The target was a response regulatory domain-containing protein from Methylobacteriaceae.

Target sequence: MDTLHTEPHVALIVEDEQYVRELAGALLEETELDVVEVETAEAALAYLKEQGGEVAMMFVDVRLPGEMDGVQLAKAACTLWPTMRIVLTSGDPDAASDDLPDCVTFMPKPWRGLDLLVQAERAIRDPQPPVT

Starting nanobody, numbered sequentially along the chain: QVQLQESGGGLVQAGGSLRLSCTTSGFTSSIRLLSWFRQAPGEEREFVGAIRLRRGSTYYADSVKGRFTISRDNAKNTFYLQMNSLKTEDTAVYYCAADAPNVVIGDYAVYWGQGTQVTVSS

This is the structural model for those sequences.
């Protein structure tokens, strides 16, 4: 019996600082994922509403301009697109003290490029959140 | 050993053009991003633009979009910053930088050049 495959192929970067955004993009281009970059949570949600089924991983900074921050975005995305893996990054260790959903992995700043690549590999090889 | 050396800075009148060069040596396949930064007196270092080495795509800060262009000459191991329609606000020391994924990223740029001065007079 053939297995029907769904292959999300997008890494969505949500980061307002251009240098960090371009560095993350350059790193993720080393993977099989197609990189999409946005600067706000609102732009990320707009993209996800149209293309959320294609997103394997979202890499999101907690501090973002606009009305919604990265924690709010991560929680909303976890509910609406539950098979997507979410990497939340912050220089504030208190961001990790909240009860984050299981679909969210916290990656504190400073991070290594290799840590981001490990998360991308997880999104490629295991595209749905862990279940009990 | 990765080395970066900038050249081509100087004095130019507002509205003029200048091309900076960043000559590279010792690059390994691990280098992923080449960037230009600038630092004006009394200011923090500011991102100007970057080129991703794998796909060749280029990216620019809003303050320079449409005026600056990054290009690469692989045969000469050189990256360029073409600066057109220069403004006095573009006066700064310009640095090229390179990044790789296998290092601890405290400030995200691991290898830096020495800098080249650009002065735009009105």
């Amino acid at each position: 019996m053939d297995t029907l495959h769904t292959e999300p192929h997008v890494a969505l970067i949500v980061e307002d600082e251009q240098y960090v955004r371009e560095l993350a993009g350059a790193l993720l281009e080393e993977t099989e994922l197609d990189v999409v970059e946005v600067e706000t949570a609102e732009a990320a949600l707009a993209y996800l509403k149209e293309q959320g089924g294609e997103v394997a991983m979202m890499f999101v900074d907690v501090r973002l301009p606009g009305e919604m921050d990265g924690v709010q975005l991560a929680k909303a995305a976890c509910t609406l697109w539950p098979t997507m893996r979410i990497v939340l990054t912050s220089g504030d260790p208190d961001a990790a003290s909240d009860d984050l959903p299981d679909c969210v992995t916290f990656m504190p700043k400073p991070w290594r490029g290799l840590d981001l690549l490990v998360q991308a590999e997880r999104a490629i090889r295991d595209p749905q959140p862990p279940v009990t | 050993q990765v080395q970066l050396q900038e050249s081509g800075g100087g004095l130019v009148q507002a509205g003029g053009s200048l091309r900076l060069s960043c000559t590279t040596s010792g690059f390994t396949s691990s280098i992923r991003l080449l960037s230009w930064f600038r630092q004006a007196p009394g200011e923090e270092r500011e991102f100007v633009g970057a080129i991703r080495l794998r796909r060749g795509s280029t990216y620019y800060a809003d303050s320079v979009k449409g005026r600056f262009t990054i290009s690469r000459d692989n045969a000469k191991n050189t990256f360029y910053l073409q600066m057109n329609s220069l403004k006095t606000e573009d006066t700064a020391v310009y640095y090229c930088a390179a990044d790789a994924p296998n290092v601890v990223i405290g400030d995200y740029a691991v290898y830096w050049g020495q800098g080249t001065q650009v002065t735009v007079s009105s």

All structures and changes in binding described here were predicted by computation, not measured in the lab.

The first variant, L33A in CDR1, probably left the binder holding the target far less tightly than the starting design, which was the first template. The binder's L33 had rested against L23 and A26 on a target helix, and with alanine there the complex could not be modelled with confidence. Alanine keeps only a methyl group of the leucine side chain, so the edit likely left a gap over this nonpolar patch.

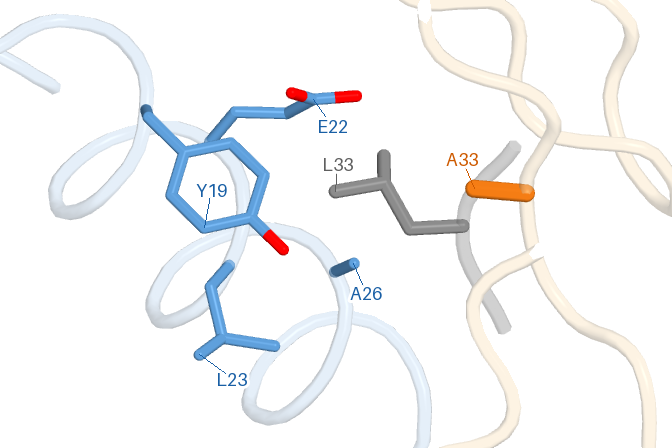
L33A beside target residues Y19, E22, L23 and A26, with the old side chain in gray, the new one in orange and the target's residues in blue. The close-ups each come from a single predicted structure, whose polar contacts are dashed; the text goes by what most predictions agree on, which may be fewer bonds.

I'd call the next pair, I105L and G106V in CDR3, a large loss for predicted binding. In the template, the binder's I105 lay against target L23, W111 and R112, while G106 just grazed target P110. The variant had no reliable placement on the target. Leucine branches at a different point from isoleucine, and valine adds bulk and restricts a backbone that glycine leaves flexible. Either edit could have disturbed the loop, and their effects could not be separated.

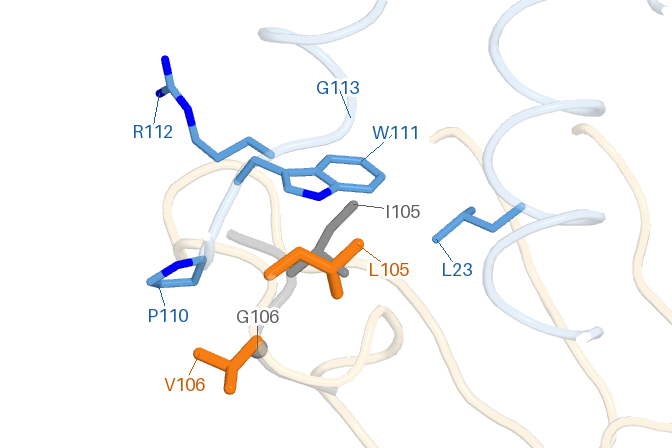
I105L and G106V with target residues L23, P110, W111, R112 and G113.

Once R52N was introduced in CDR2, the predicted interaction with the target weakened sharply. The binder's R52 had formed salt bridges with target E22, E29 and E37 while lying along G25, A26 and E29 of the helix. Arginine suits such a site, since its long side chain can pass over small residues and spread a positive charge among neighbouring carboxylates. Asparagine is polar but short and neutral, which may be why no dependable complex emerged.

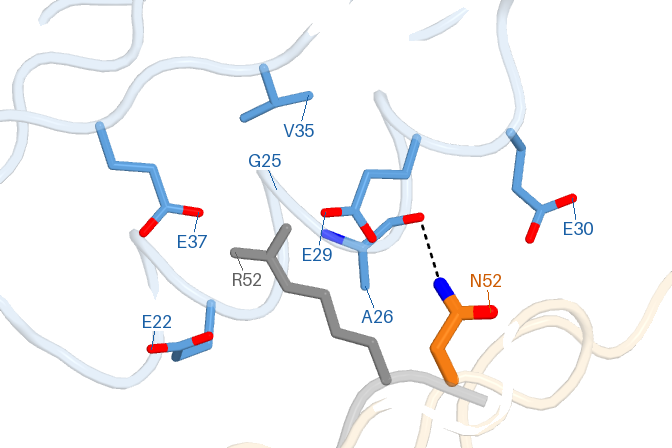
R52N with target residues E22, G25, A26, E29, E30 and E37.

The thing to know about R52Y is that it greatly weakened the modelled interaction, leaving the binder's position uncertain. Tyrosine offered a large surface to lay over target G25 and A26, along with a hydroxyl for hydrogen bonding, but no charge to pair with the glutamates. Bulk alone apparently could not stand in for the arginine.

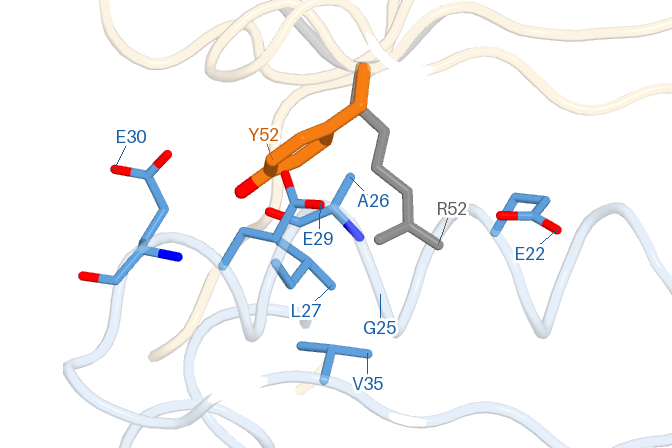
R52Y, with the designs superposed, near target residues E22, G25, A26, E29 and E30.

Probably, R52G left the binder attached much less tightly, as the prediction no longer settled on a bound arrangement. Glycine removed the whole side chain that had reached the target's glutamates and covered the helix. Since glycine could hardly have crowded the site, the result pointed to the missing arginine contacts as the cause, although a looser CDR2 backbone may have contributed.

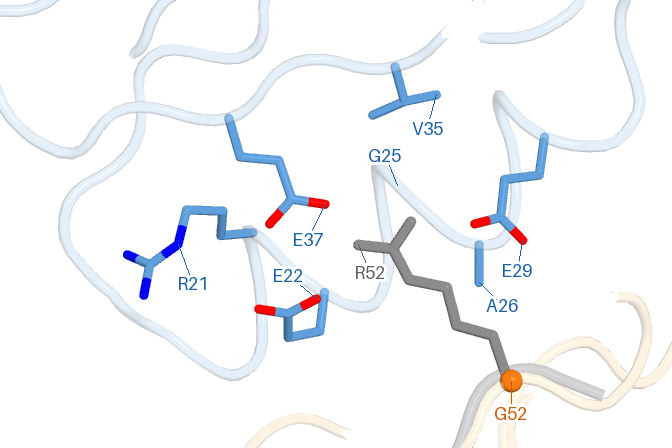
R52G, with the designs superposed, near target residues E22, G25, A26, E29 and E37.

I'd call R52L a heavy loss for expected binding. Leucine could in principle have mimicked the nonpolar stem of arginine against target G25 and A26, but it had nothing to offer E22, E29 or E37, and the variant gave no trustworthy complex. Covering acidic groups with a hydrocarbon is generally costly, because they lose water without gaining a partner.

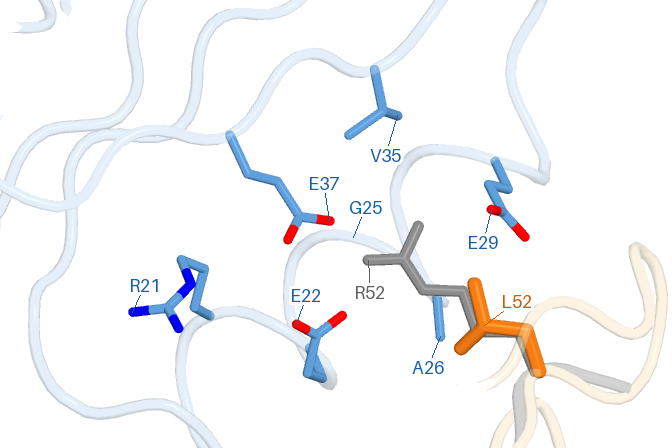
R52L, with the designs superposed, near target residues R21, E22, G25, A26, E29 and E37.

Once R52K and R55K were introduced together, the computed interaction became far weaker. The template's R55 had leaned on target E29, one of the glutamates paired with R52, whereas the lysines' contacts could not be read from the uncertain model. Both edits kept the positive charge, so charge alone was evidently not enough in this part of CDR2. Lysine lacks the flat, broad head with which arginine can bridge several carboxylates. That plausibly mattered at position 52, but R55K may have shared the blame.

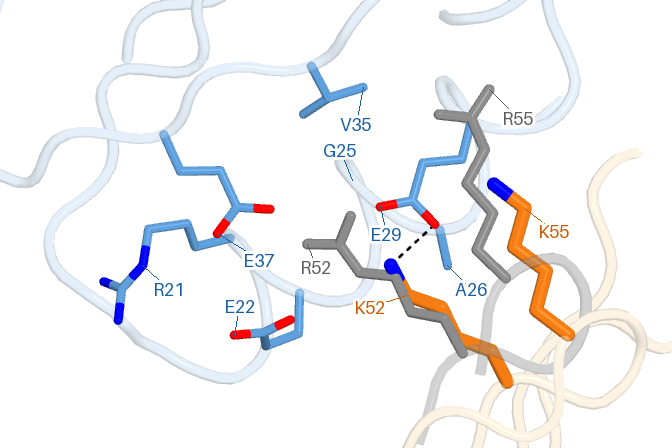
R52K and R55K with target residues E22, G25, A26, E29 and E37.

The thing to know about L33I with I105T is that the pair severely weakened predicted binding. Both original binder residues had touched target L23, with L33 also meeting A26 and I105 meeting W111 and R112. No convincing bound structure remained. Isoleucine changed the shape at position 33, and threonine made position 105 smaller and more polar, so the nonpolar cover over target L23 may have suffered from either edit or both.

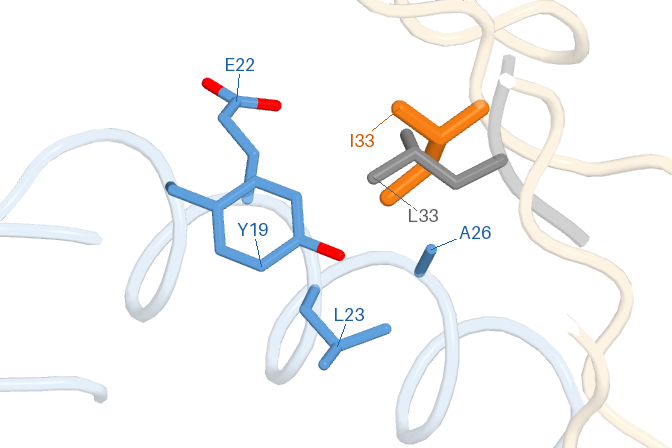
L33I with target residues Y19, E22, L23 and A26.

R52N combined with R55A probably left the binder with a far looser hold on the target, and the model could not place it reliably. The edits removed the salt bridges of the binder's R52 and cut back the side chain that had lain against target E29. R52N had already caused a large predicted loss alone, so this variant showed only that R55A did not rescue it. The starting design remained the template.

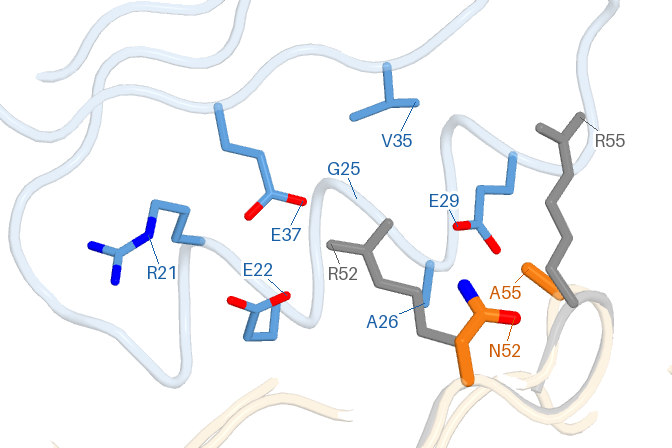
R52N and R55A, with the designs superposed, near target residues E22, G25, A26, E29 and E37.

I'd call A100G with N102D, both in CDR3, a winner for predicted binding. The binder's A100 had made no consistent contact, and G100 only brushed target L27. Position 102 skimmed target L114 as either asparagine or aspartate. These marginal contacts did not explain the gain. Glycine may have let the loop settle differently, but neither edit was tested alone. Both were carried forward in the new template.

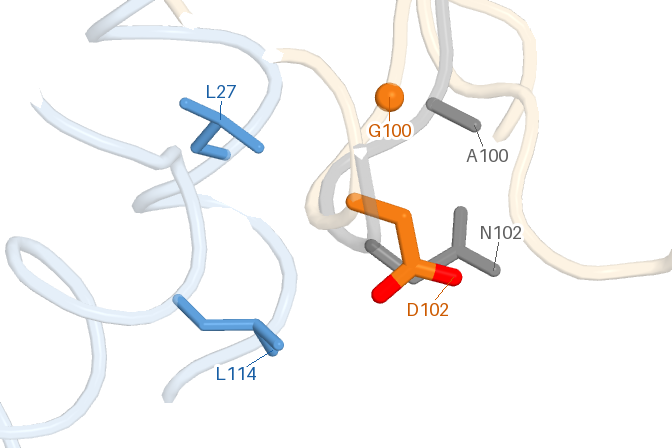
A100G and N102D with target residues L27 and L114.

Once D99L was introduced into that template, the modelled interaction weakened drastically. The binder's D99, in CDR3, had made a hydrogen bond to target Y19 and sat against L23. With leucine, the binding geometry was too uncertain to describe. A nonpolar side chain might seem a good neighbour for L23, but it cannot accept a hydrogen bond, and losing the link to Y19 was a likely cause.

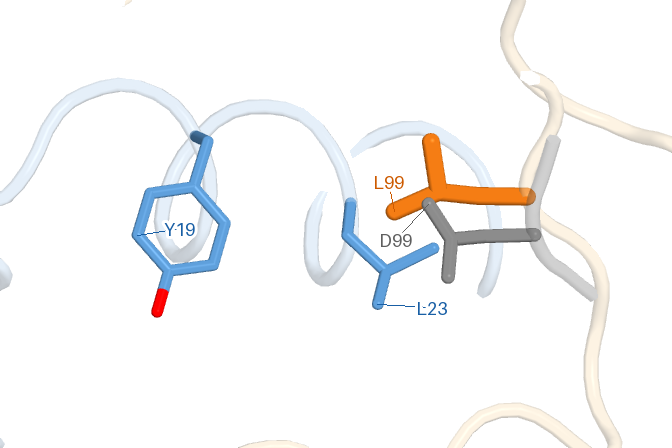
D99L with target residues Y19 and L23.

The thing to know about A109D is that it strengthened the predicted interaction. The backbone of the binder's A109, in CDR3, had hydrogen bonded to target Y19, whereas D109 had no lasting contact with the target. Elsewhere in the loop, V103 came to rest on target L23 and V104 lost its contact with target P110. The aspartate's own contacts could not account for the improvement, which may have come from a shift in CDR3. A109D joined A100G and N102D in the template.

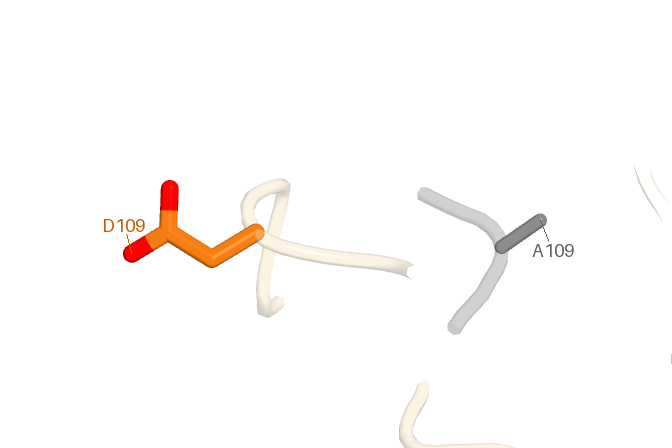
A109D, with the designs superposed and no target residue near enough to be drawn.

D99L, tried again on the updated template, probably left the binder gripping the target far less tightly. This time the modelled contacts could be compared. L99 still touched target L23 but lost both the hydrogen bond and the packing that D99 had made with target Y19. The binder's L33 also parted from Y19, and its V103 from L23. This supported the inference that the aspartate helped hold Y19 within the interface, a job that nonpolar contact with L23 could not replace.

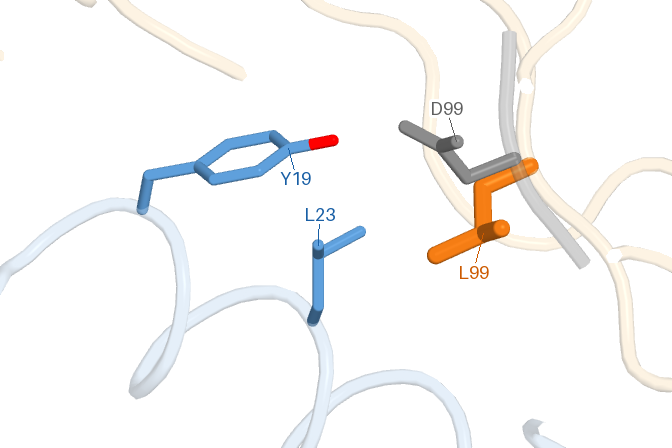
D99L in the updated template, with target residues Y19 and L23.

I'd call L33A, repeated on this template, a major loss for computed binding. By now the binder's L33 lay against target Y19 and E22 as well as L23 and A26, and shortening it again left no well-defined complex. The CDR3 edits had not made the leucine dispensable, presumably because nothing else filled its space against the helix.

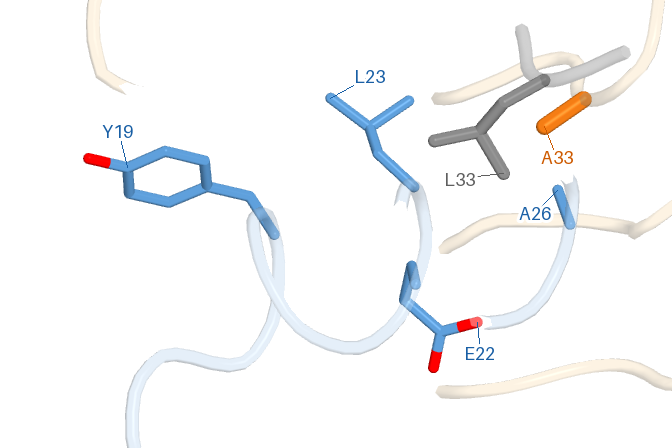
L33A in the updated template, with target residues Y19, E22, L23 and A26.

Once R54E and I105V were introduced, the predicted interaction weakened. In CDR2, R54 had formed a salt bridge with target E30 and a hydrogen bond to the backbone of E29. E54 still touched E29 but lost both bonds and put a negative charge near E30. In CDR3, V105 kept the packing and backbone hydrogen bond with target W111, but exchanged the isoleucine's contacts with target L23 and K109 for one with V20. Charge repulsion was a plausible cause, though the altered packing could also have mattered. Neither edit was kept.

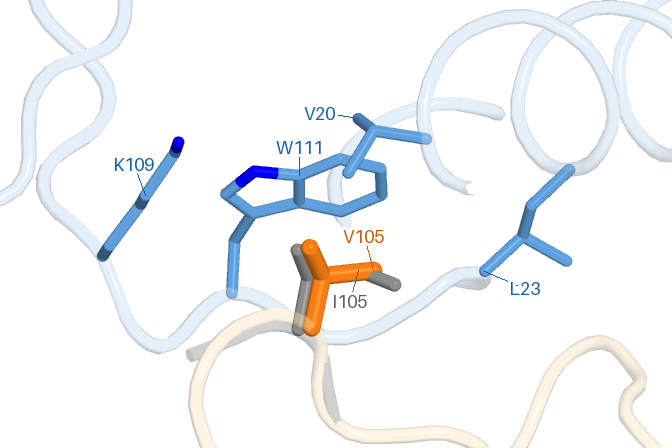
I105V with target residues V20, L23, K109 and W111.

The thing to know about P101F is that it strengthened the modelled interaction. The binder's P101 had nestled against target L27, L114 and L117, with backbone hydrogen bonds to G113 and L114, while F101 kept only the packing against L114. The binder's V103 and I105 also left target L23, and V103 lost its backbone hydrogen bond to target G113. In exchange, the binder's D107 met target R112 and its Y108 met target L27. The benefit therefore seemed to come from a rearranged CDR3, perhaps freed by removing the rigid proline, more than from the new ring's own contacts. The edit was kept.

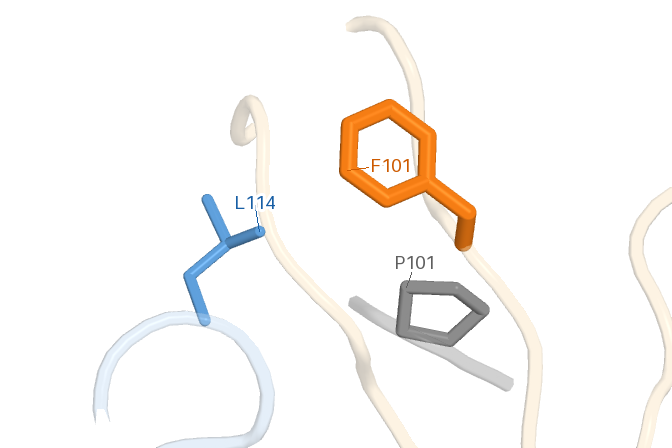
P101F, with the designs superposed, beside target residue L114.

The best design overall carried A100G, P101F, N102D and A109D. It was predicted to bind far better than the starting nanobody, and its interface was modelled with confidence.

Final sequence: QVQLQESGGGLVQAGGSLRLSCTTSGFTSSIRLLSWFRQAPGEEREFVGAIRLRRGSTYYADSVKGRFTISRDNAKNTFYLQMNSLKTEDTAVYYCAADGFDVVIGDYDVYWGQGTQVTVSS

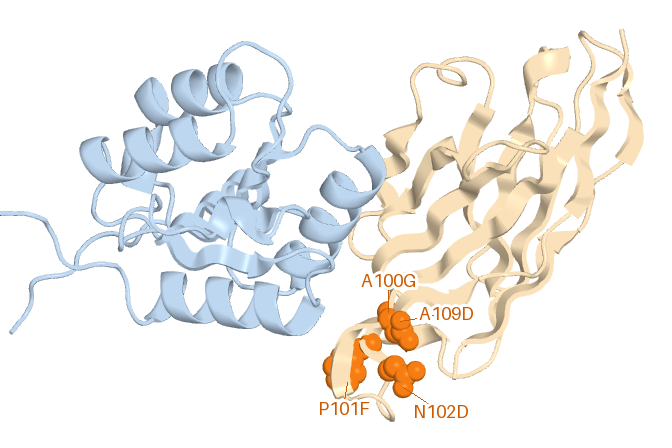
The whole final complex, with the target in pale blue, the binder in pale orange and the side chains that differ from the start as orange spheres.

Taken together, the predictions favored a binder that met the target's acidic face with arginines. The clearest case was R52, which bridged target E22, E29 and E37 and tolerated none of the replacements tried. Around it, the binder's R32 and R54 paired with target E30, and R55 with E29, although their individual worth was not tested. The predictions also favored leucine at binder position 33, covering target Y19, L23 and A26, and aspartate at 99, hydrogen bonded to Y19. The binder's S35, F37 and F47 further enclosed that tyrosine, while Y59 lay against target E22 and the backbone of Y60 bonded to target Q18.

All the predicted gains came from CDR3, apparently through the shape of the loop. In the favored arrangement, the binder's aromatic F101 and Y108 covered target L27, L114 and L117, and its D107 formed a salt bridge with target R112. G100, D102 and D109 accompanied this arrangement without substantial contacts of their own. The predictions argued against replacing R52, shrinking L33 to alanine or putting leucine at 99. Less certainly, since they came from paired edits, they also argued against an acidic residue at 54 and against the substitutions tried at I105 and G106.